The target is a bacterial DUF5610 domain-containing protein.

Target sequence: MPSDLPGDHRDDTLSVRIANQIIDVANARLQDGAHPEEVVQGLRHAAANFSAFVESHRQGKDADPGQVIEEFARLLEYYLGRHNPDAPAEGLEKLIEQAKSEL

Starting binder sequence: SPNLEDLSDEELEELIEIIQNYIDAAQSELFDTVEERLDGGGDDEELREEIKAIVSIIKALAAREDEAFDILEERKKS

Backbone model:
């Protein structure tokens, strides 16, 4: 089974793929020398701004910004748990070399 | 390296999880290396090259994950 993200428990493949693409940009800023705290703040701006656009364009009169905040909190809690350091490091270099040979 | 098209859905899902775990480990190494460069004033060429390499590895892993996702998406249309 693919990793289930918090929320609706259905196939959430597209949102993960989008998140990976956004993280590529964040990592490029780290490579450019940006401080991690500046990059995290940029991500917060982007998420809040885009969420606000989505809420504004629904125009259903029943905007629910509290649900947006709760969903972010659930995602953060999920990722804090996921970043457990129990993955073995010894296989990382070999798997990366195998992945590079496919490119 | 095996052709991803030959893997079952279950094997592809397992591969995606493994790739995600390696991306997490590489991301952690990236943060550690970025912090080391910042502690040294940001002008260490070897650390800059290491950071570039780690970023490239993360991108390659994400691309492999996307290939697996693409195959699973195609199979859902049957």
């Amino acid at each position: 089974m693919p990793s289930d993200l918090p929320g609706d428990h259905r196939d959430d493949t597209l949102s993960v793929r989008i998140a990976n693409q956004i993280i590529d940009v964040a990592n490029a800023r780290l490579q450019d020398g940006a401080h991690p705290e500046e990059v995290v703040q940029g991500l917060r701006h982007a998420a809040a701004n885009f969420s606000a656009f989505v809420e504004s364009h629904r125009q259903g009169k029943d905007a629910d910004p509290g649900q947006v905040i709760e969903e972010f909190a659930r995602l953060l809690e999920y990722y804090l748990g996921r970043h457990n350091p129990d993955a073995p490091a010894e296989g990382l270099e070999k798997l990366i070399e195998q992945a590079k040979s496919e490119l | 390296s095996p052709n991803l098209e030959d893997l079952s859905d279950e094997e592809l899902e397992e591969l995606i999880e493994i790739i995600q775990n390696y991306i997490d480990a590489a991301q952690s190494e990236l943060f550690d290396t970025v912090e080391e460069r910042l502690d040294g004033g940001g002008d260490d060429e070897e650390l800059r090259e290491e950071i570039k390499a780690i970023v490239s590895i993360i991108k390659a892993l994400a691309a492999r994950e996307d290939e697996a996702f693409d195959i699973l998406e195609e199979r859902k249309k049957s």

All structures here are computed, and every reported effect on binding is a prediction rather than a measurement.

What does Leu38His + Phe69Trp do to the starting binder? The modelled interface hardly changes. In the binder's first helix, His38 lies against the target's His35 as leucine did; in the second, Trp69 covers the target's Thr13 and Arg17 as phenylalanine did. Although some polar contacts elsewhere disappear, both sites seem to accept these rings. The starting design remains the parent, the best so far, on which the next step builds.

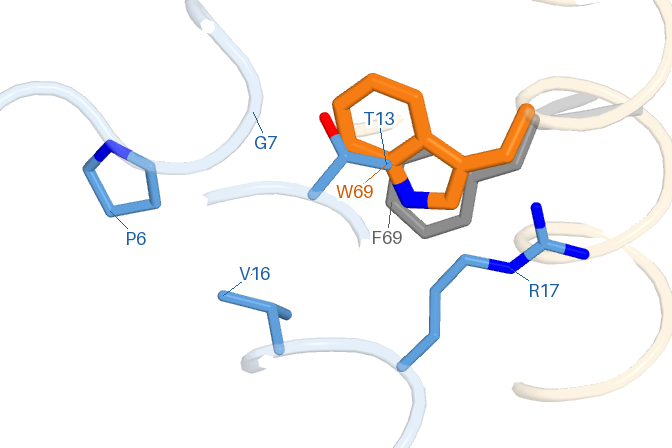
Phe69Trp near the target's Thr13, Val16 and Arg17, with the old side chain gray, the new one orange and target residues blue. Throughout, dashed lines are the polar contacts of just the one model drawn; some don't hold up in repeat predictions, and the text doesn't count them.

Does Glu13Gln, early in the first helix, make a difference? The modelled interface stays about level. Glu13 has no lasting contact with the target, and the neutral glutamine only grazes the target's His9, so this charge probably matters little. The parent is unchanged.

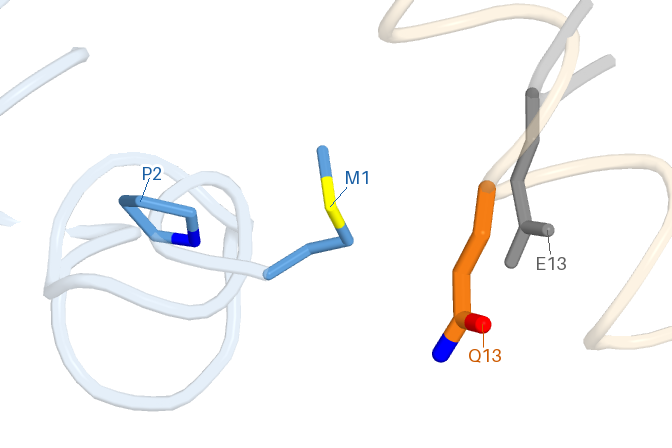
Glu13Gln with the target's Met1 and Pro2.

How does Glu29Lys + Glu49Leu fare, with a replacement in each helix? The modelled interface improves. Glu29 only brushed the target's Leu92, whereas Lys29 forms a salt bridge with the target's Glu93 and rests against its Ile96. Leu49 lightly reaches the target's Lys100 and Leu103, where glutamate made no regular contact. The binder's Glu17 and Asn21 lose their bonds to the target's Arg82. Placing a positive charge beside an acid is a plausible source of the gain, though the replacements are not separated. Both enter the parent.

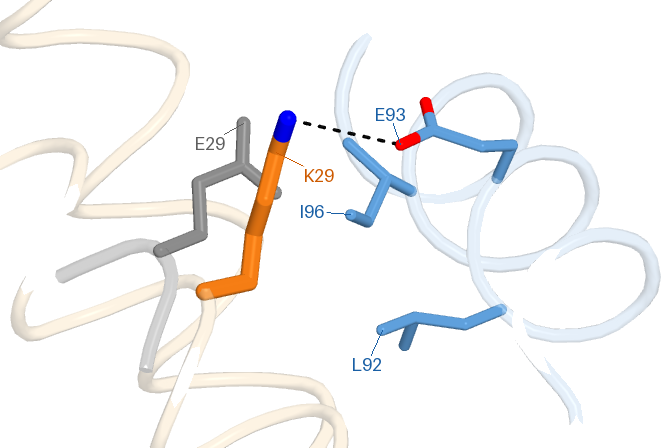
Glu29Lys with the target's Leu92, Glu93 and Ile96.

What follows from Asp70Tyr + Lys76Thr, toward the end of the second helix? There is little change in the modelled interface. Tyr70 gives up aspartate's salt bridge to the target's Arg17, and Thr76 loses lysine's faint contact with the target's Arg10. Neither interaction appears essential, and neither replacement is kept.

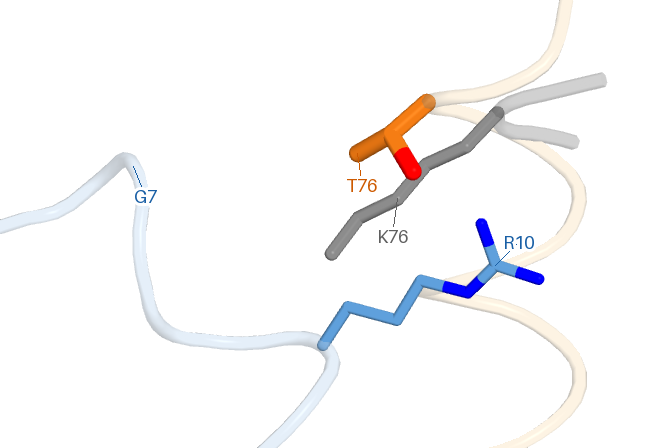
Lys76Thr with the target's Gly7 and Arg10.

What happens with Ala25Ile + Asp66Trp? The modelled interface deteriorates sharply. Ala25, in the first helix, only skimmed the target's Ala87, Pro88 and Leu92. Isoleucine presses on the target's Ala87 and Leu92, while the binder's Tyr22 loses the target's Pro88 and Gly91. In the second helix, Trp66 still meets the target's Arg17 but cannot keep aspartate's salt bridge. Crowding at 25, bulk at 66 or the lost charge could be responsible. The parent stays.

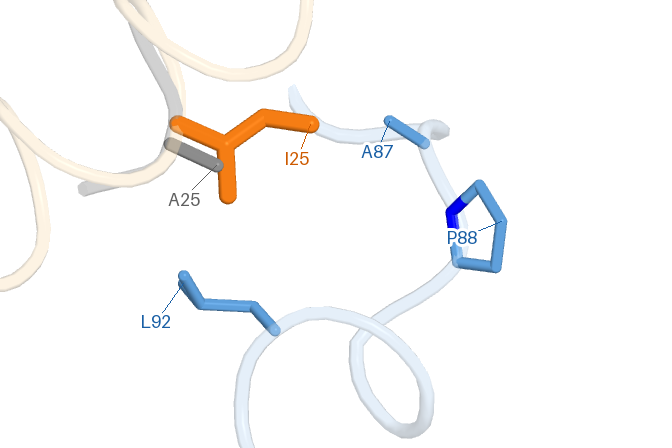
Ala25Ile with the target's Ala87, Pro88 and Leu92.

And Phe31Lys + Ile54Ala, again one in each helix? The modelled interface deteriorates severely, and the binder can no longer be placed reliably on the target. In the parent, Phe31 lies against the target's Leu30 and Ile54 against its Ile96. Charging one hydrophobic contact while shortening the other probably removes needed support, but their shares are unknown. The pair is discarded.

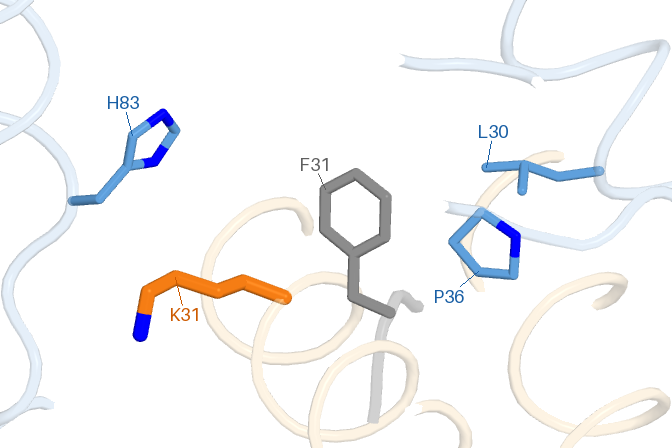
Phe31Lys with the target's Leu30, Pro36 and His83.

Where does Glu46Asp + Ile54Thr, both in the second helix, lead? It leaves the modelled interface much as it was. The shorter Asp46 loses the salt bridge to the target's Lys100, and Thr54 keeps only a light hold on the target's Ile96, while the binder's Tyr22 regains the target's Leu92. Tolerance of threonine casts suspicion on Phe31Lys in the previous step, although alanine is smaller still. The parent stands.

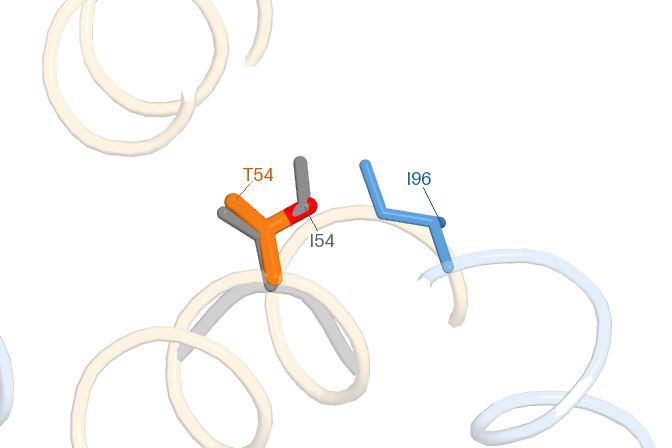
Ile54Thr with the target's Ile96.

What is the effect of Lys29Glu + Val34Leu in the first helix? The modelled interface deteriorates. Returning to glutamate removes the salt bridge to the target's Glu93 and most of the contact with its Ile96. Val34 touched the target's Leu30 and Pro36, but the longer leucine retains only the former. Either change may cost something, and restored bonds to the target's Arg82 do not compensate. Lys29 and Val34 remain.

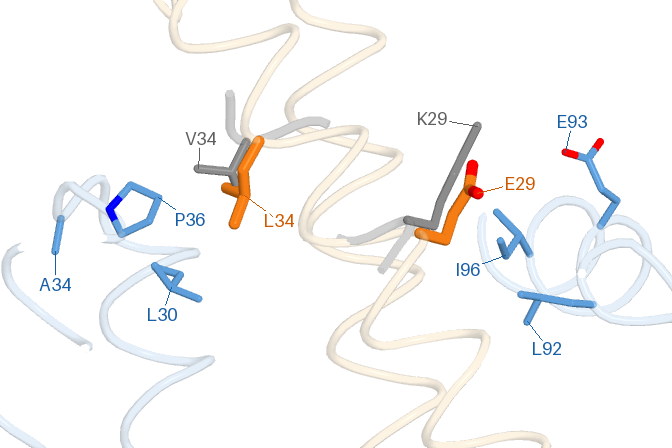
Lys29Glu + Val34Leu with the target's Leu30, Pro36, Glu93 and Ile96.

Does Asp70Glu alone matter? The modelled interface neither improves nor deteriorates appreciably. Aspartate's salt bridge to the target's Arg17 gives way to a glancing contact from the longer acid. As with tyrosine here, the bridge seems dispensable. The parent keeps Asp70.

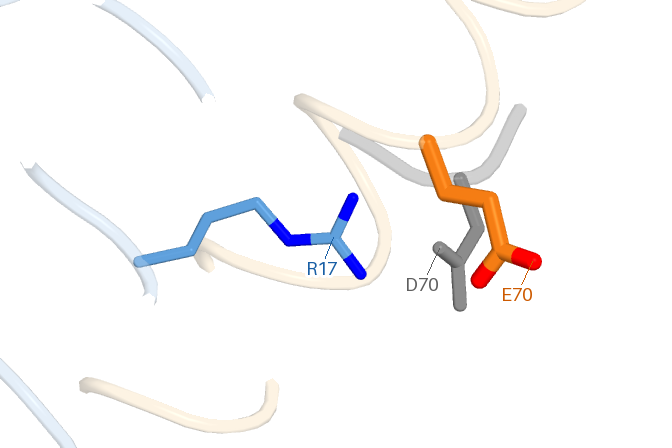
Asp70Glu with the target's Arg17.

What about Leu30Asn, in the binder's first helix? The modelled interface deteriorates. The binder's leucine nestled against the target's Asn27 and Leu30, and asparagine scarcely reaches either. This lone replacement suggests that the site needs a hydrophobic side chain that fills the space. Bonds to the target's Arg82 again return without making up the loss, and leucine is retained.

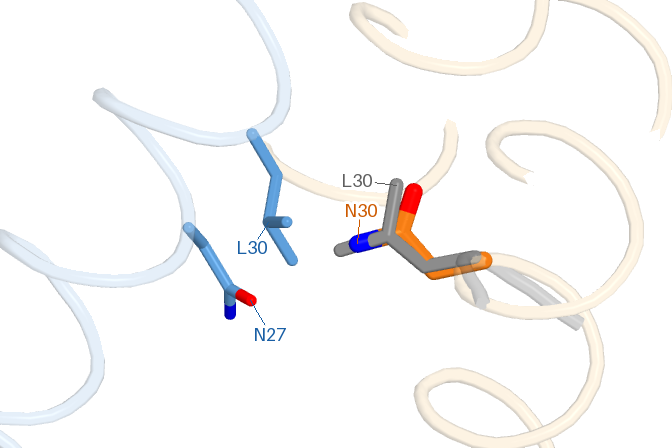
The binder's Leu30Asn with the target's Asn27 and Leu30.

How does the parent respond to Ala25Thr + Ala53Phe? The modelled interface deteriorates steeply. Thr25 leans on the target's Leu92. In the second helix, Ala53 sat against the target's Ala99 and Lys100, whereas phenylalanine meets its Ile96 and Lys100. Nearby, the binder's Lys29 loses its salt bridge, and its Lys52 and Ile54 lose the target's Leu103 and Ile96 respectively. The added bulk may wedge the helices apart, though neither replacement is tested alone. Both alanines stay.

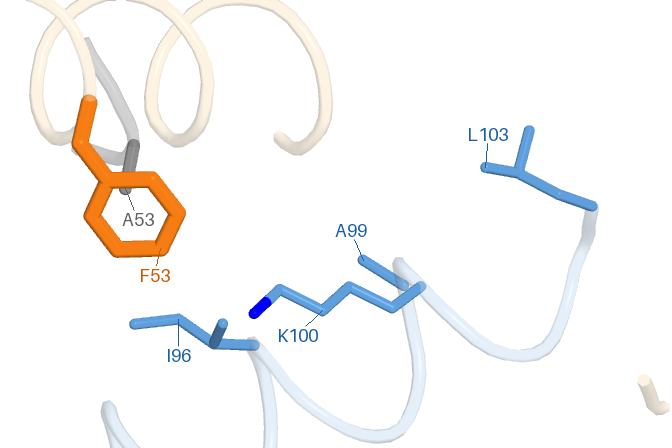
Ala53Phe with the target's Ile96, Ala99, Lys100 and Leu103.

What comes of Ser56Phe + Asp70Glu in the second helix? The modelled interface improves. Ser56 had no regular partner, while phenylalanine lightly touches the target's Ala99 and Glu102. Glu70 this time lies along the target's Arg17 and keeps the salt bridge. The binder's Leu49 also settles against the target's Lys100, and its Tyr22 against the target's Leu92. Since Asp70Glu alone made no difference on this parent, the gain probably needs Phe56, by itself or in combination. Both are carried forward.

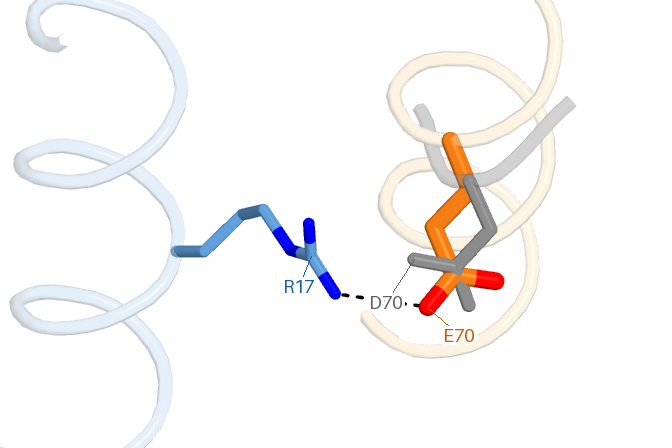
Asp70Glu, made alongside Ser56Phe, with the target's Arg17.

Does Leu38His + Phe69Leu alter this new parent? The modelled interface is about the same. His38 adds the target's Gly33 to the existing contact with its His35. Phe69 spanned the target's Thr13, Val16 and Arg17, but the smaller leucine reaches only Thr13. The effects may be small or may cancel, and neither replacement is adopted.

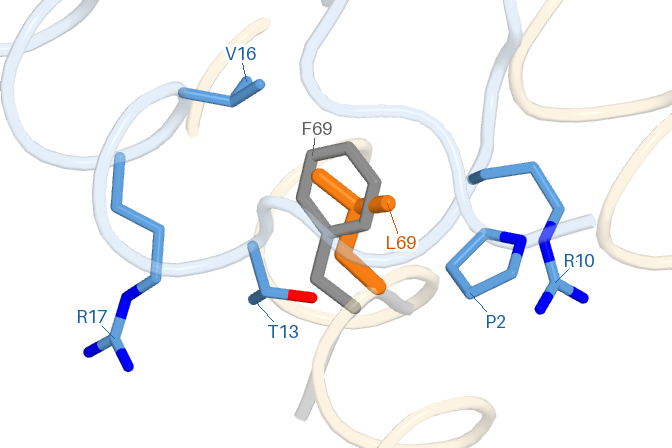
Phe69Leu with the target's Thr13, Val16 and Arg17.

What does Glu17Asp + Phe69Tyr bring? No real shift appears in the modelled interface. Neither acid at binder position 17, in the first helix, consistently meets the target in this parent. Tyr69 keeps the target's Thr13 and Arg17 but loses its Val16, so the added hydroxyl offers no evident benefit. The parent is unchanged.

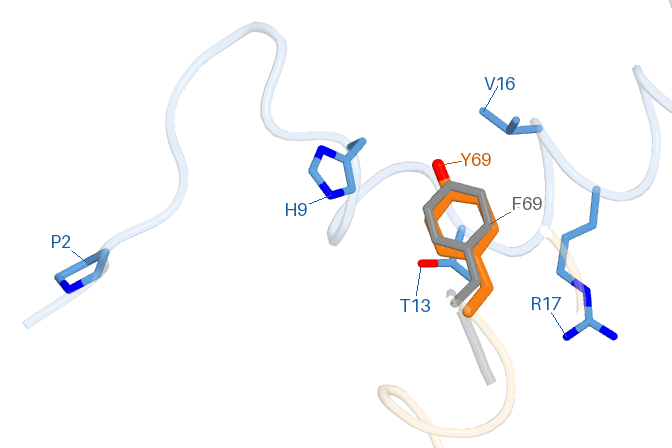
Phe69Tyr with the target's Thr13, Val16 and Arg17.

How does Ala62His, in the second helix, turn out? The modelled interface improves. Alanine touched only the target's Asn20. Histidine rests against the target's Asn20 and Ile23, and hydrogen-bonds to the backbone of that asparagine and to the target's Asp24. A ring that both fills space and carries polar nitrogens appears well matched to this mixed surface. The binder's Val55 also gains the target's Asn27, and its Phe69 the target's Met1. His62 joins the parent.

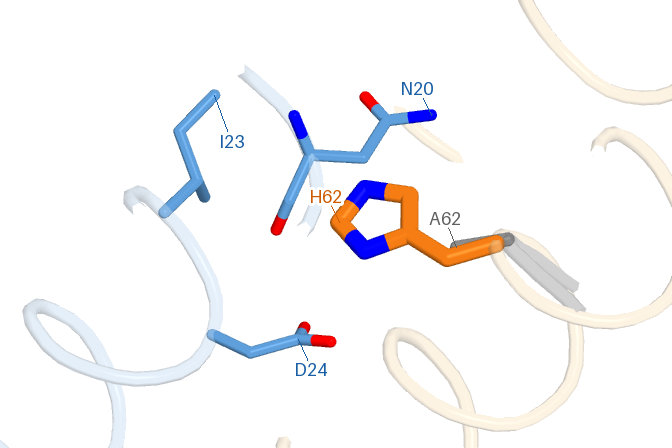
Ala62His with the target's Asn20, Ile23 and Asp24.

With His62 present, what does Leu38His + Phe69Leu do? The modelled interface holds roughly steady. His38 now hydrogen-bonds to the target's backbone at Gly33 and Ala34, while Leu69 keeps the target's Val16 and Arg17 but loses its Met1 and Thr13. The binder's Asp66 trades its salt bridge for a hydrogen bond to the target's Asn20. These exchanges bring no net gain and are not kept.

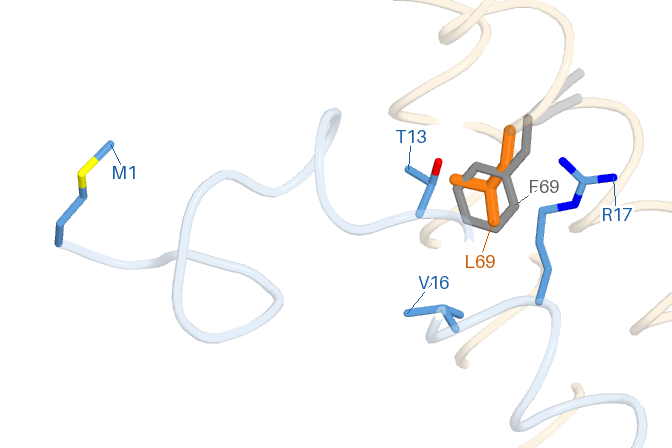
Phe69Leu with the target's Met1, Thr13, Val16 and Arg17.

What results from Asp66Asn + Lys77Asn, late in the second helix? The modelled interface barely moves. Asn66 still lies against the target's Arg17, exchanging the salt bridge for a hydrogen bond to the target's Asn20. Position 77 has no lasting target contact either way. The charge at 66 thus looks optional, which makes added bulk the likelier trouble in Ala25Ile + Asp66Trp. The parent stays.

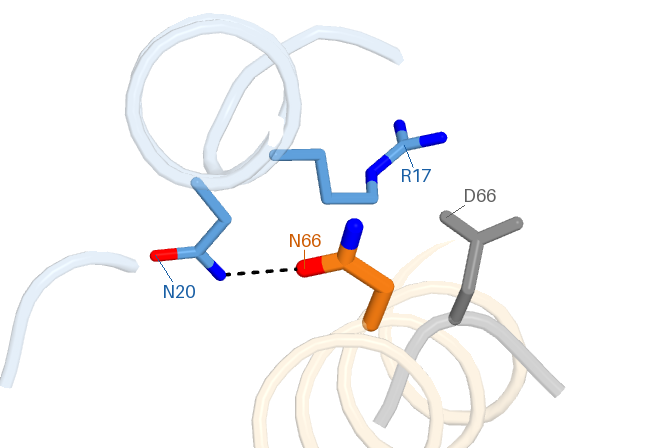
Asp66Asn with the target's Arg17 and Asn20.

And Lys77Asn by itself? The modelled interface is essentially unaffected. Neither side chain engages the target consistently, as suits a position at the binder's very end, and the binder's Phe69 loses the target's Met1 at no evident cost. Lys77 remains.

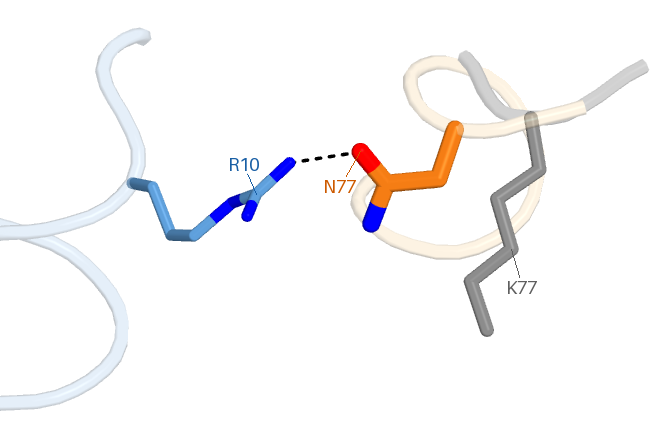
Lys77Asn with the target's Arg10.

What does Leu38His do on its own? The modelled interface again stays about level. Histidine keeps leucine's contact with the target's His35, reaches its Gly33 and hydrogen-bonds to the backbone of its Ala34. The contacts do not explain why this brings no gain, though bonds to an exposed loop may merely replace bonds to water. Leu38 is retained.

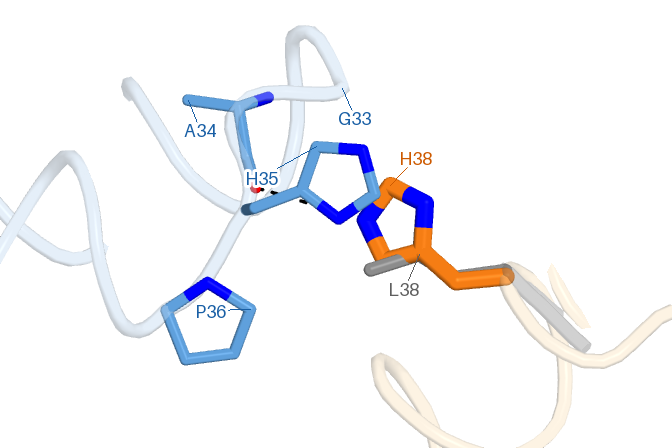
Leu38His with the target's Gly33, Ala34, His35 and Pro36.

The best design overall is the parent carrying Glu29Lys + Glu49Leu + Ser56Phe + Ala62His + Asp70Glu. Its modelled interface is greatly improved over the start and is confidently predicted.

Final binder sequence: SPNLEDLSDEELEELIEIIQNYIDAAQSKLFDTVEERLDGGGDDEELRLEIKAIVFIIKALHAREDEAFEILEERKKS

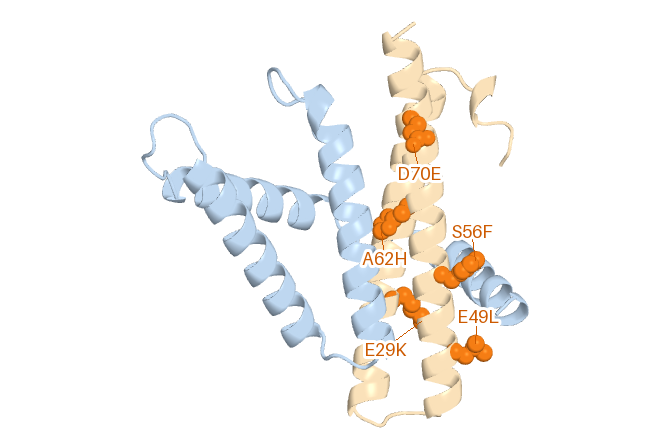
The whole final complex, with the target pale blue, the binder pale orange and the side chains that differ from the start as orange spheres.

What, then, does this target want from a binder? The predictions favor hydrophobic side chains against the target's Leu30 and Pro36, supplied by the binder's Leu30, Phe31 and Val34, with the clearest evidence for leucine at 30. They favor histidine at binder position 62, facing the target's Asn20, Ile23 and Asp24. Along the target's helix from Gly91 to Leu103, the binder's Tyr22, Ile54 and Ile57 provide nonpolar contact. There, paired replacements support lysine at 29 opposite the target's Glu93, leucine at 49 beside its Lys100, and phenylalanine at 56, which finally rests on its Leu103.

The predictions argue against polar side chains at binder position 30 and, less certainly, against a charge at 31, leucine at 34, tryptophan at 66 or larger residues in place of Ala25 and Ala53. Binder positions 13, 17, 38, 69, 70, 76 and 77 tolerate the replacements tried, and individual salt bridges to the target's Arg17 and Arg82 appear to matter less than a close, uncrowded fit.